The target is a bacterial MerR family transcriptional regulator: MAVIRKKLFYKIGDVCKLCSIQPHVLRYWETEFTLLSPAKNRAGQRIYREKDLQLVQAIKQLLYQEGYTISGANKKLLDDGKSDLPLFKQSFKADQGPALSEIQKELEEILKILD

The starting binder is a nanobody, numbered sequentially along its chain: QVQLQESGGGLVQAGDSLRLSCTTSGSDFEDLTVGWFRQAPGEEREFGASILFYNIKFYADSVKGRFTISRDNAKNTVYLQMNSLKAEDTAVYYCAANTFGALREAEDYDYWGQGTQVTVSS

Modelled complex:
């Protein structure tokens, strides 16, 4: 594989080329995958970061190689993300059992760091 | 440039556990995909596990359920916890890194450590 030059941000066309995915599929995944939420610039264009590229590649692996359903892949990604990102958790010190609302809160804090 | 240094290898008996460490320097650690590969004598390098940003993890079928990959961003370190070790786990273990999200293919990783030997006696 050719060495890919890093950028601060990527447009949807760049992501689709680098990840071998059609734009309409990527847009659909944005509606289905909680962690895949690229920012938009003032013109309304999607702006992706390197971390979003990693996420797209992980989604491809789960769906196309490991046979996950979309809902199962989204759950896998959320489950992995909730426990072992101490640098990125604002709620790192919460001493509460996991509840759906607290899991969503943790994920929202991770997404803020990525923006 | 990213530099990787493995540690924690050694000689253990079948059924034992061992924890490998991969410490990184020179780049933003949290942006790295880190993978563990292993190579037995006369074999090609084999994927073991990888950890991406968002703590997303993938495992080879041969180690799933026995090996656990994790990261500690404060220490710039990725760990491979290897439980229930078997003689067939004997290999040189390499950590590798990339920023694009390389998952299972060794040729997609740009940075490599020197390797640490793990030997499992029966």
């Amino acid at each position: 594989m050719a060495v890919i030059r890093k950028k601060l941000f990527y447009k949807i066309g760049d992501v689709c080329k680098l990840c071998s995915i059609q734009p309409h599929v990527l847009r659909y995944w944005e509606t289905e995958f909680t962690l895949l939420s690229p920012a938009k610039n003032r013109a309304g264009q999607r702006i992706y970061r390197e971390k979003d590229l990693q996420l797209v590649q992980a989604i491809k692996q789960l769906l196309y190689q490991e046979g996950y359903t979309i809902s199962g892949a989204n759950k896998k990604l959320l489950d992995d993300g909730k426990s072992d990102l101490p640098l990125f958790k604002q709620s790192f010190k919460a001493d509460q059992g996991p509840a759906l609302s607290e899991i969503q809160k943790e994920l929202e804090e991770i997404l803020k760091i990525l923006d | 440039q990213v530099q990787l240094q493995e540690s924690g290898g050694g000689l253990v008996q079948a059924g034992d556990s061992l924890r490998l460490s991969c410490t990184t320097s020179g780049s933003d650690f949290e942006d790295l995909t880190v993978g563990w590969f292993r190579q037995a004598p006369g074999e090609e390098r084999e994927f073991g596990a990888s950890i991406l940003f968002y703590n997303i993890k993938f495992y080879a079928d041969s180690v799933k359920g026995r090996f656990t990959i994790s990261r500690d961003n404060a220490k710039n370190t990725v760990y491979l916890q290897m439980n229930s070790l078997k003689a067939e786990d004997t290999a040189v273990y390499y950590c590798a890194a990339n920023t694009f999200g390389a998952l299972r293919e060794a040729e997609d990783y740009d940075y490599w450590g020197q390797g640490t030997q793990v030997t499992v006696s029966s």

Every structure and binding effect described here is computed, and none comes from a measurement.

Q: If the Gly101Ser + Arg104Glu mutant were made, would it be predicted to lose grip on the target?

A: Yes, its predicted grip loosens greatly, leaving the starting design as the running best. In the binder's CDR3 loop, Gly101 grazes target Gln54 and Gln57, and Arg104 forms a salt bridge with target Glu66. The mutant cannot be placed reliably. Glutamate probably repels Glu66, though the serine may share the blame.

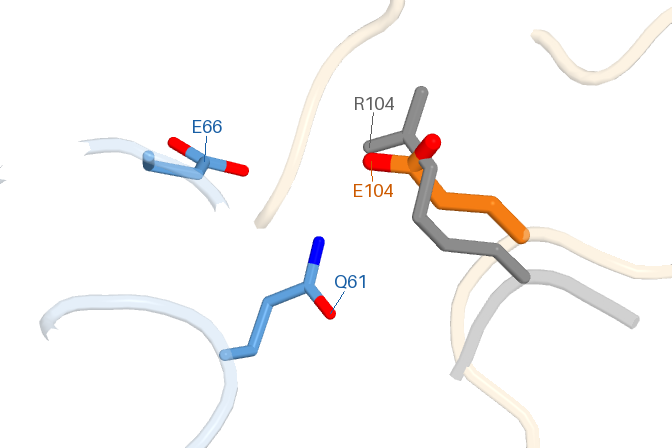
Arg104Glu near target Gln61 and Glu66, with the old side chain gray, the new one orange and target residues blue. In every panel, a dashed line is a polar contact in that particular model; only those that persist from model to model count as bonds in the text.

Q: Is Asp31Tyr + Leu52His + Tyr54Asp expected to bind less well than the running best?

A: Yes, much weaker binding is predicted, with no dependable pose. Asp31 in CDR1 had paired with target Lys51. In CDR2, Leu52 rested against target Gln54, and Tyr54 against target Leu35 and Leu55. Removing a salt bridge and setting a charge beside leucines are both plausible costs.

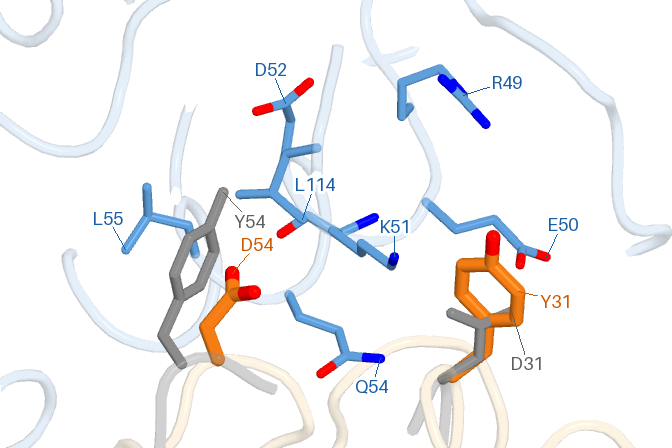
Tyr54Asp and Asp31Tyr laid onto the earlier pose, near target Lys51, Gln54 and Leu55.

Q: Gain, loss or no change from Phe53Trp + Tyr54Phe + Asn55Gly?

A: A predicted loss. In CDR2, Trp53 keeps the contact with target Lys51 and hydrogen-bonds to its backbone, whereas the backbone of Phe53 bonded to target Gln54. Phe54 leaves target Leu35 to lie against Leu55, Ala58 and Leu77, and Gly55 gives up most of the contact Asn55 made with target Asp84. Elsewhere, binder Ile56 reaches target Lys76 and binder Thr99 bonds to target Glu50, so the contacts offer no clear explanation.

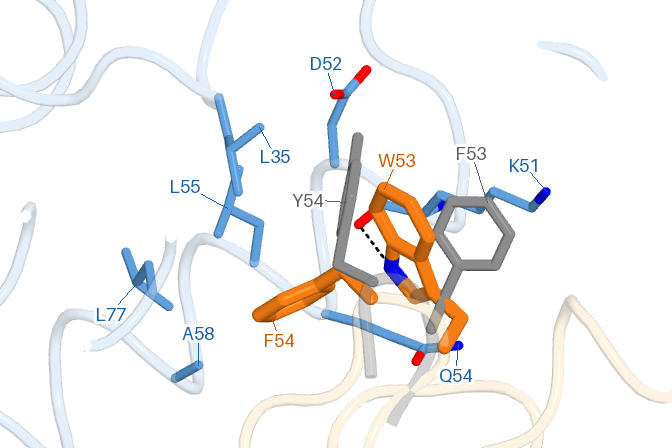
Tyr54Phe and Phe53Trp with target Leu35, Lys51, Gln54, Leu55, Ala58 and Leu77.

Q: Would Tyr54Arg + Arg104Tyr be preferred over the running best for engaging the target?

A: No, the running best is predicted to bind better, and the mutant's placement is uncertain. Arg54 brings a charge to where tyrosine met target Leu35 and Leu55, while neutral Tyr104 cannot keep the salt bridge to target Glu66. Either could hurt.

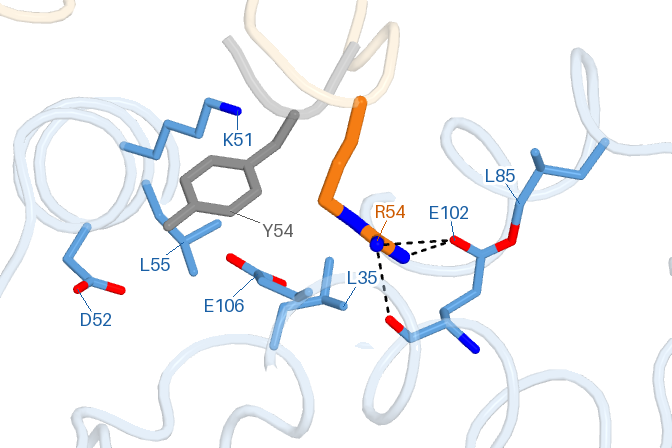
Tyr54Arg with target Leu35, Lys51 and Leu55.

Q: Does Thr33Ile + Phe53Tyr + Thr99Gly enhance modelled binding to the target?

A: Yes, it enhances predicted binding and becomes the running best. In CDR1, Ile33 trades threonine's hydrogen bond with target Gln54 for packing against it. Tyr53, like the phenylalanine, leans on target Lys51 and bonds through its backbone to Gln54. In CDR3, Gly99 drops the backbone bond Thr99 made to Gln54.

The pose shifts, parting binder Asp31, Phe100 and Leu103 from target Lys51, Ile4 and Gln61, respectively. A better overall fit may outweigh these losses, but no single swap can be credited.

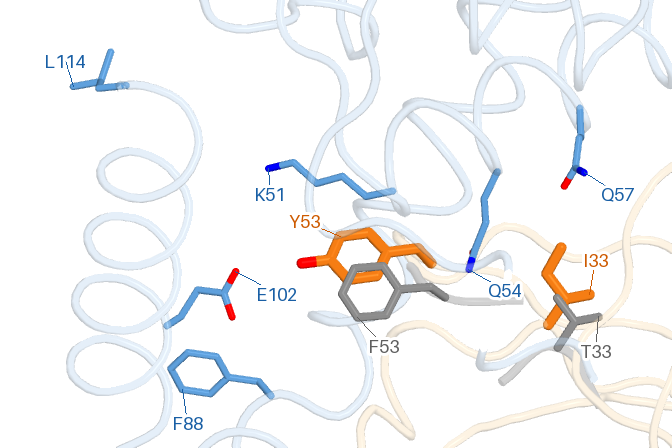
Phe53Tyr and Thr33Ile with target Lys51, Gln54 and Gln57.

Q: If Ile56Arg were introduced, would the binder be expected to lose grip?

A: Yes, its modelled grip loosens sharply, and no convincing pose emerges. Ile56 in CDR2 nestles against target Ala58 and Leu77. This swap stands alone, and the likely trouble is that a long, charged side chain suits that nonpolar patch poorly.

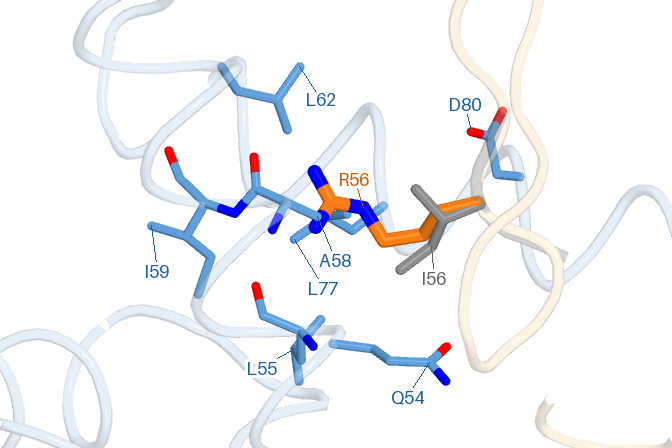
Ile56Arg laid onto the earlier pose, near target Leu55, Ala58 and Leu77.

Q: Is weaker binding predicted for Ile33Tyr + Gly99Asp?

A: Yes, far weaker binding is expected. Binder Ile33 lay against target Gln54, while Gly99 had no lasting target contact. Both swaps add bulk, and one adds charge. They may crowd the area around Gln54, although the mutant has no trustworthy pose to confirm it.

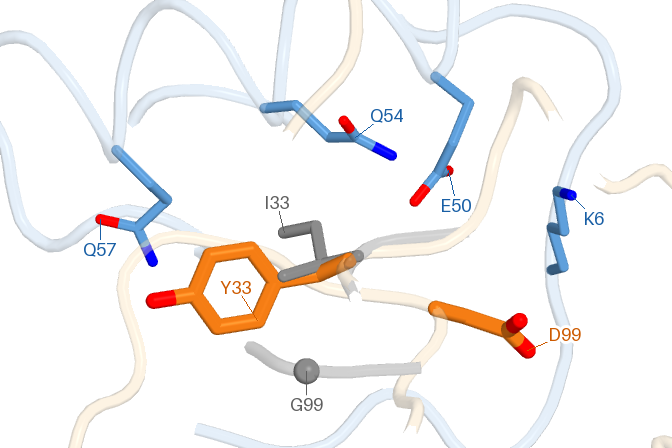
Ile33Tyr and Gly99Asp with target Lys6, Glu50, Gln54 and Gln57.

Q: Gain, loss or no change from Ile33Phe + Ala102Lys + Arg104Pro?

A: A computed loss, with a shifted pose. Phe33 only brushes target Gln54, where isoleucine had packed. In CDR3, position 102 exchanges a faint contact with target Gln61 for one with Gln57, and Pro104 abandons the salt bridge to target Glu66. Poorer packing and the missing charge pair probably both contribute.

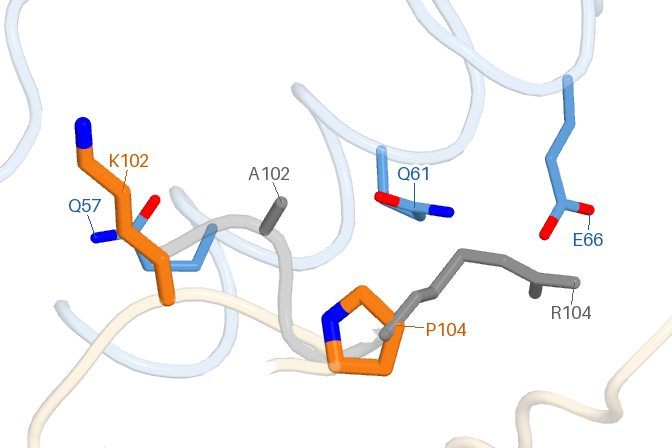
Arg104Pro and Ala102Lys with target Gln57, Gln61 and Glu66.

Q: Would Tyr54Asp + Leu103Ser be preferred over the running best?

A: No, the running best is expected to bind far better, and the mutant finds no clear pose. Binder Tyr54 sat against target Leu35 and Lys51, whereas Leu103 in CDR3 had no steady partner. Suspicion therefore falls on the short, charged aspartate, which cannot cover the same surface as a ring, though Ser103 could also disturb its loop.

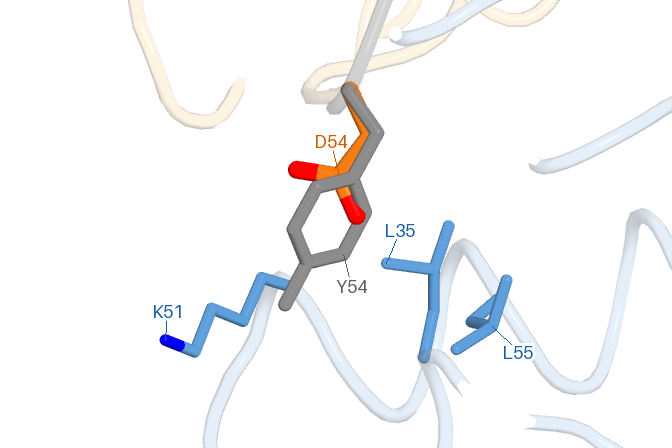
Tyr54Asp laid onto the earlier pose, near target Leu35, Lys51 and Leu55.

Q: Does Tyr54Phe + Tyr111Ile enhance computed binding?

A: Yes, predicted binding improves, and both swaps join the running best. Phe54 keeps target Leu35 and Lys51 and adds Leu55, plausibly because a ring without a hydroxyl suits the leucines. In CDR3, Ile111 loses tyrosine's contact with target Ala2. Binder Phe100 gains target Leu18 and the Gly101 backbone bonds to target Gln57, while binder Lys57 loses a hydrogen bond to target Ser83. Tyr54Phe also appeared in a losing mutant, so the credit belongs to the pair.

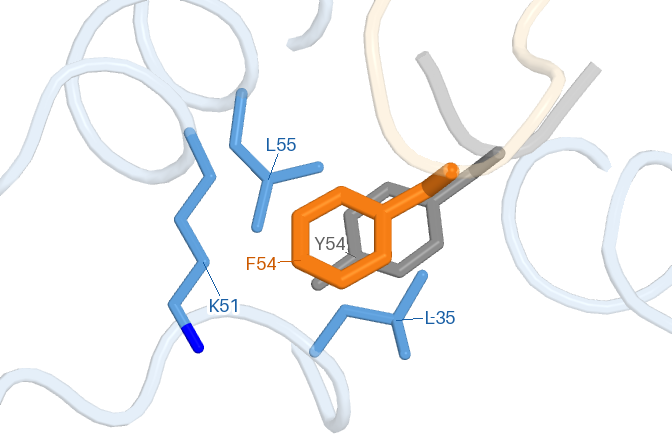
Tyr54Phe with target Leu35, Lys51 and Leu55.

Q: If the Phe54Gly mutant were made, would it be expected to lose grip?

A: Yes, its grip is predicted to loosen. Glycine gives up the ring's contacts with target Leu35, Lys51 and Leu55 and merely skims Asp80 and Gly81. Binder Asn55 also loses its hydrogen bond to the backbone of target Asp80. This lone swap suggests that nonpolar packing by Phe54 supports the interface.

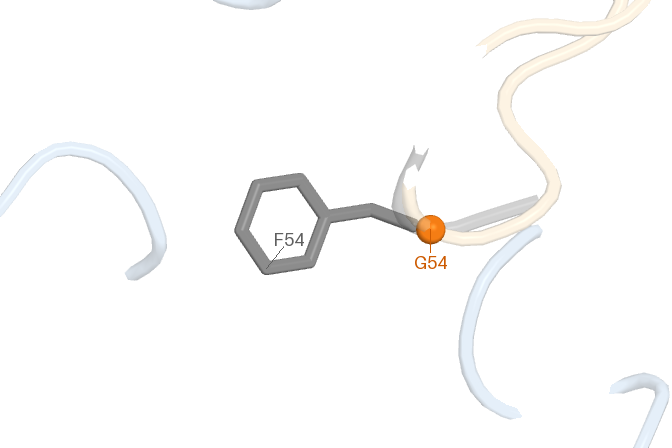
Phe54Gly, with the old binder laid onto the new pose and no target residue close enough to draw.

Q: Is Ile33Leu + Leu52Phe + Phe54Gln expected to bind less well than the running best?

A: Yes, a large drop is predicted, with the pose left unresolved. Binder Ile33 and Leu52 both pressed on target Gln54, and differently shaped replacements may fit it badly. A polar glutamine also seems a poor substitute for the ring against target Leu35 and Leu55.

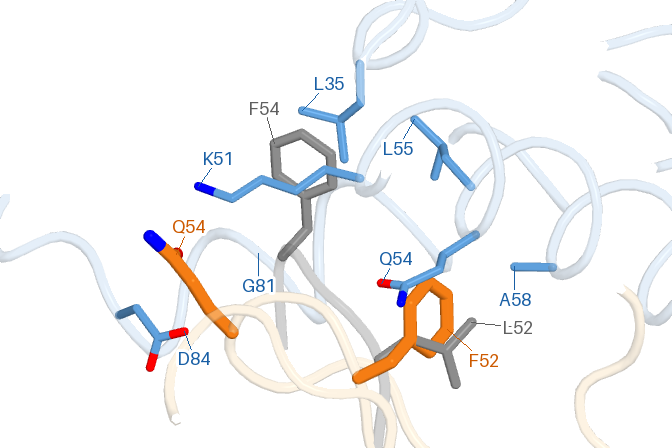
Phe54Gln and Leu52Phe with target Leu35, Lys51, Gln54 and Leu55.

Q: Gain, loss or no change from Asn98Thr?

A: Essentially no predicted change, so the running best keeps Asn98. This CDR3 residue lightly touches target Lys6, while threonine holds no steady contact. Binder Gly99 gains a backbone bond to target Gln54, and binder Phe100 and Leu103 reach target Cys19 and Gln61, but binder Tyr53 stops packing against Gln54. These changes may roughly cancel.

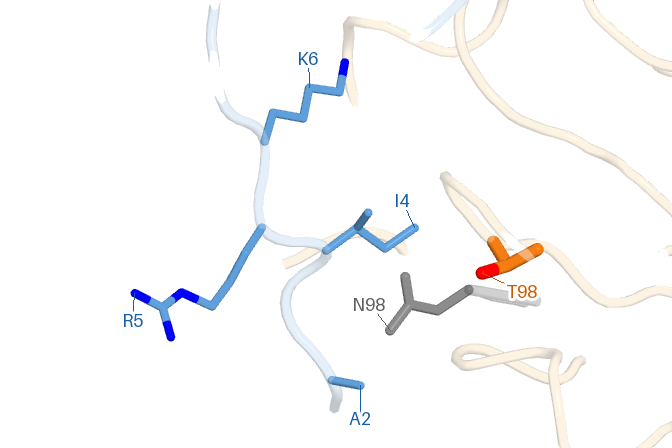
Asn98Thr with target Ala2, Ile4, Arg5 and Lys6.

Q: Would Asp31Phe + Leu32Val + Phe58Trp be preferred for engaging the target?

A: No, predictions strongly favor the running best and give the mutant no secure placement. In CDR1, the Asp31 backbone bonded to target Gln54, and Leu32 made only glancing contacts. Phe58 in CDR2 fitted against target Ala58, Gln61, Leu62 and Glu66. Tryptophan may be too large there, or the other swaps may reshape CDR1.

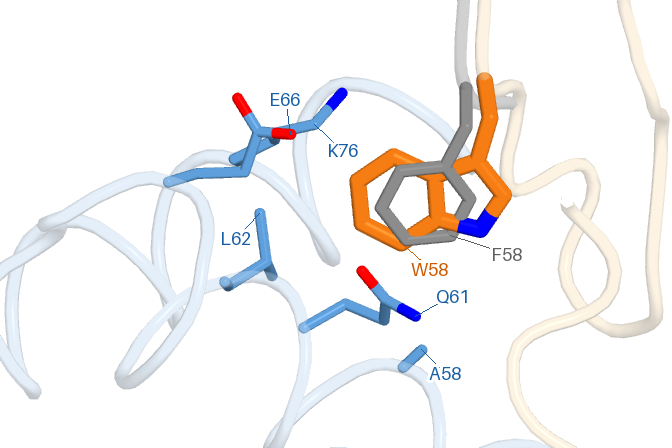
Phe58Trp with target Ala58, Gln61, Leu62 and Glu66.

Q: Does Tyr53Arg + Ile56Trp + Phe100Trp enhance predicted binding?

A: No, it greatly reduces computed binding and leaves the pose in doubt. Arg53 puts a positive charge where tyrosine lay on target Lys51. The tryptophans may overfill the spaces that Ile56 occupied by target Ala58 and Leu77, and Phe100 by target Leu18 and Gln57. Their separate effects are unknown.

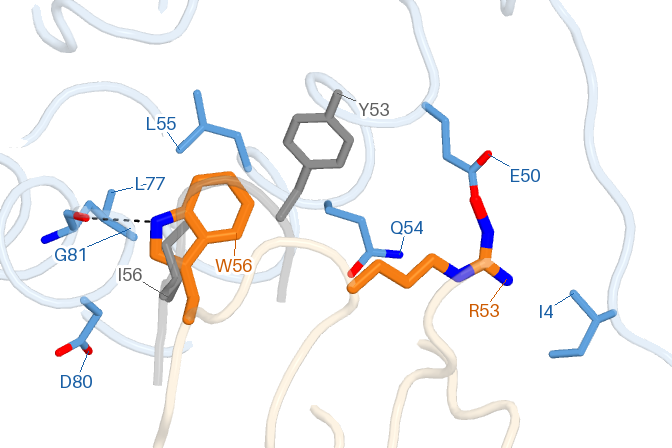
Ile56Trp and Tyr53Arg with target Glu50, Gln54, Leu55 and Leu77.

Q: If Leu32Pro + Phe58Tyr were introduced, would the binder be predicted to lose grip?

A: Yes, a much looser grip is expected, without a well-defined pose. Binder Leu32 scarcely met target Lys6 and Gln54, but proline could distort the CDR1 backbone. Tyr58 adds a hydroxyl that may find no room among target Ala58, Gln61, Leu62 and Glu66.

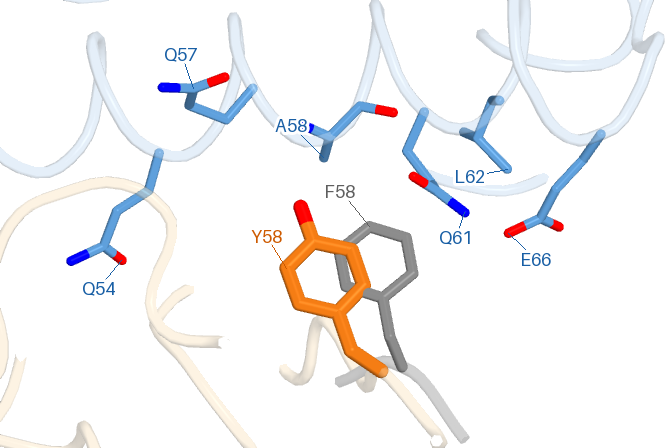
Phe58Tyr with target Ala58, Gln61, Leu62 and Glu66.

Q: Is weaker binding expected from Leu52Tyr + Phe100Gln + Arg104Asn?

A: Yes, much weaker binding is predicted. Binder Tyr52 keeps target Gln54 and adds Gln57 and Ala58. However, Gln100 only grazes target Arg5 and Gln57, where the ring had packed against Leu18 and Gln57. Asn104 loses the salt bridge to target Glu66 and most contact with Gln61. The CDR3 losses probably outweigh anything the tyrosine adds.

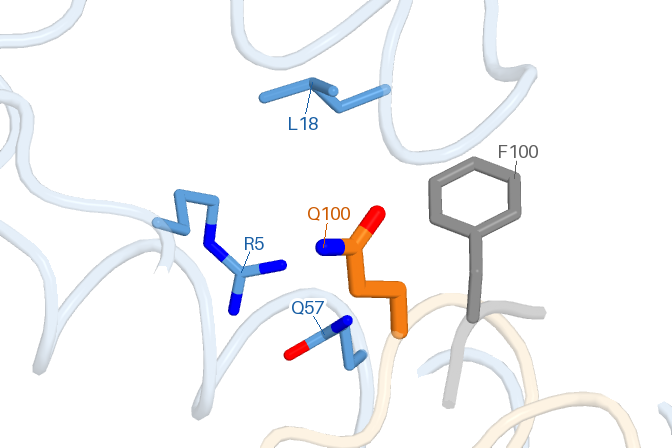
Phe100Gln with target Arg5, Leu18 and Gln57.

Q: Gain, loss or no change from Asn98Gly?

A: A predicted gain, making this the running best. Position 98 merely trades a light touch on target Lys6 for one on Ile4. Elsewhere, binder Phe100 reaches target Cys19, and binder Lys57 packs against target Asp80 and bonds to its backbone. Binder Asn55 loses its own bond to that backbone, and Tyr53 its packing against target Gln54. The benefit seems indirect: glycine may let CDR3 settle in a way that asparagine and threonine do not.

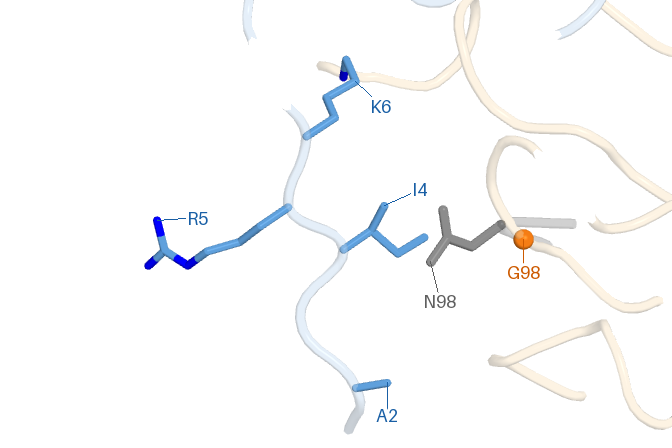
Asn98Gly with target Ala2, Ile4, Arg5 and Lys6.

The overall best design carries Thr33Ile + Phe53Tyr + Tyr54Phe + Asn98Gly + Thr99Gly + Tyr111Ile. Its interface is modelled with confidence, and it is predicted to bind far better than the starting design.

Its sequence is: QVQLQESGGGLVQAGDSLRLSCTTSGSDFEDLIVGWFRQAPGEEREFGASILYFNIKFYADSVKGRFTISRDNAKNTVYLQMNSLKAEDTAVYYCAAGGFGALREAEDYDIWGQGTQVTVSS

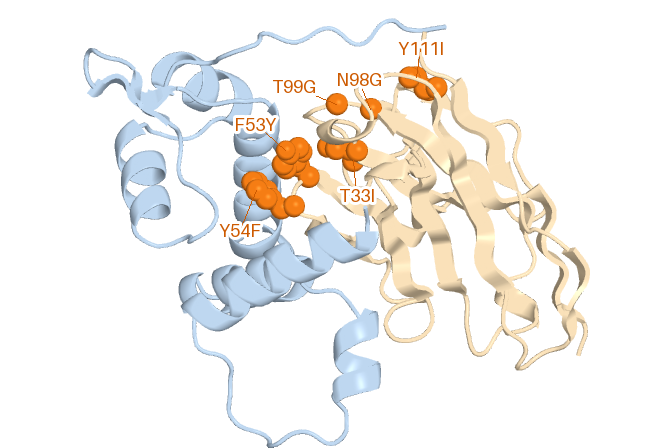
The whole final complex, with the target pale blue, the binder pale orange and side chains that differ from the start as orange spheres.

For this target, the predictions favor nonpolar side chains of the right size, laid mostly against its helices. Binder Phe54 covers target Leu35, Lys51 and Leu55, and binder Ile56 meets target Leu55, Ala58 and Leu77. Single swaps support both choices. With less direct evidence, the predictions favor binder Phe58 against target Ala58, Gln61 and Leu62, binder Phe100 against target Leu18, Cys19 and Leu53, and a positive Arg104 opposite target Glu66.

Around target Gln54, the favored binder packs with aliphatic Ile33 and Leu52 and forms hydrogen bonds through the backbones of Asp31 and Tyr53, whose ring rests on target Lys51. In CDR3, glycine is favored at 98 and was part of a gain at 99, and the backbone at 101 and 102 bonds to target Gln57.

The predictions disfavor glycine at binder position 54 and arginine at 56. From combined swaps, where blame is less certain, they also argue against aspartate, arginine or glutamine at 54, rings at 33 or 52, tryptophan at 56, larger rings at 58 or 100, glutamine at 100, and giving up the positive charge at 104.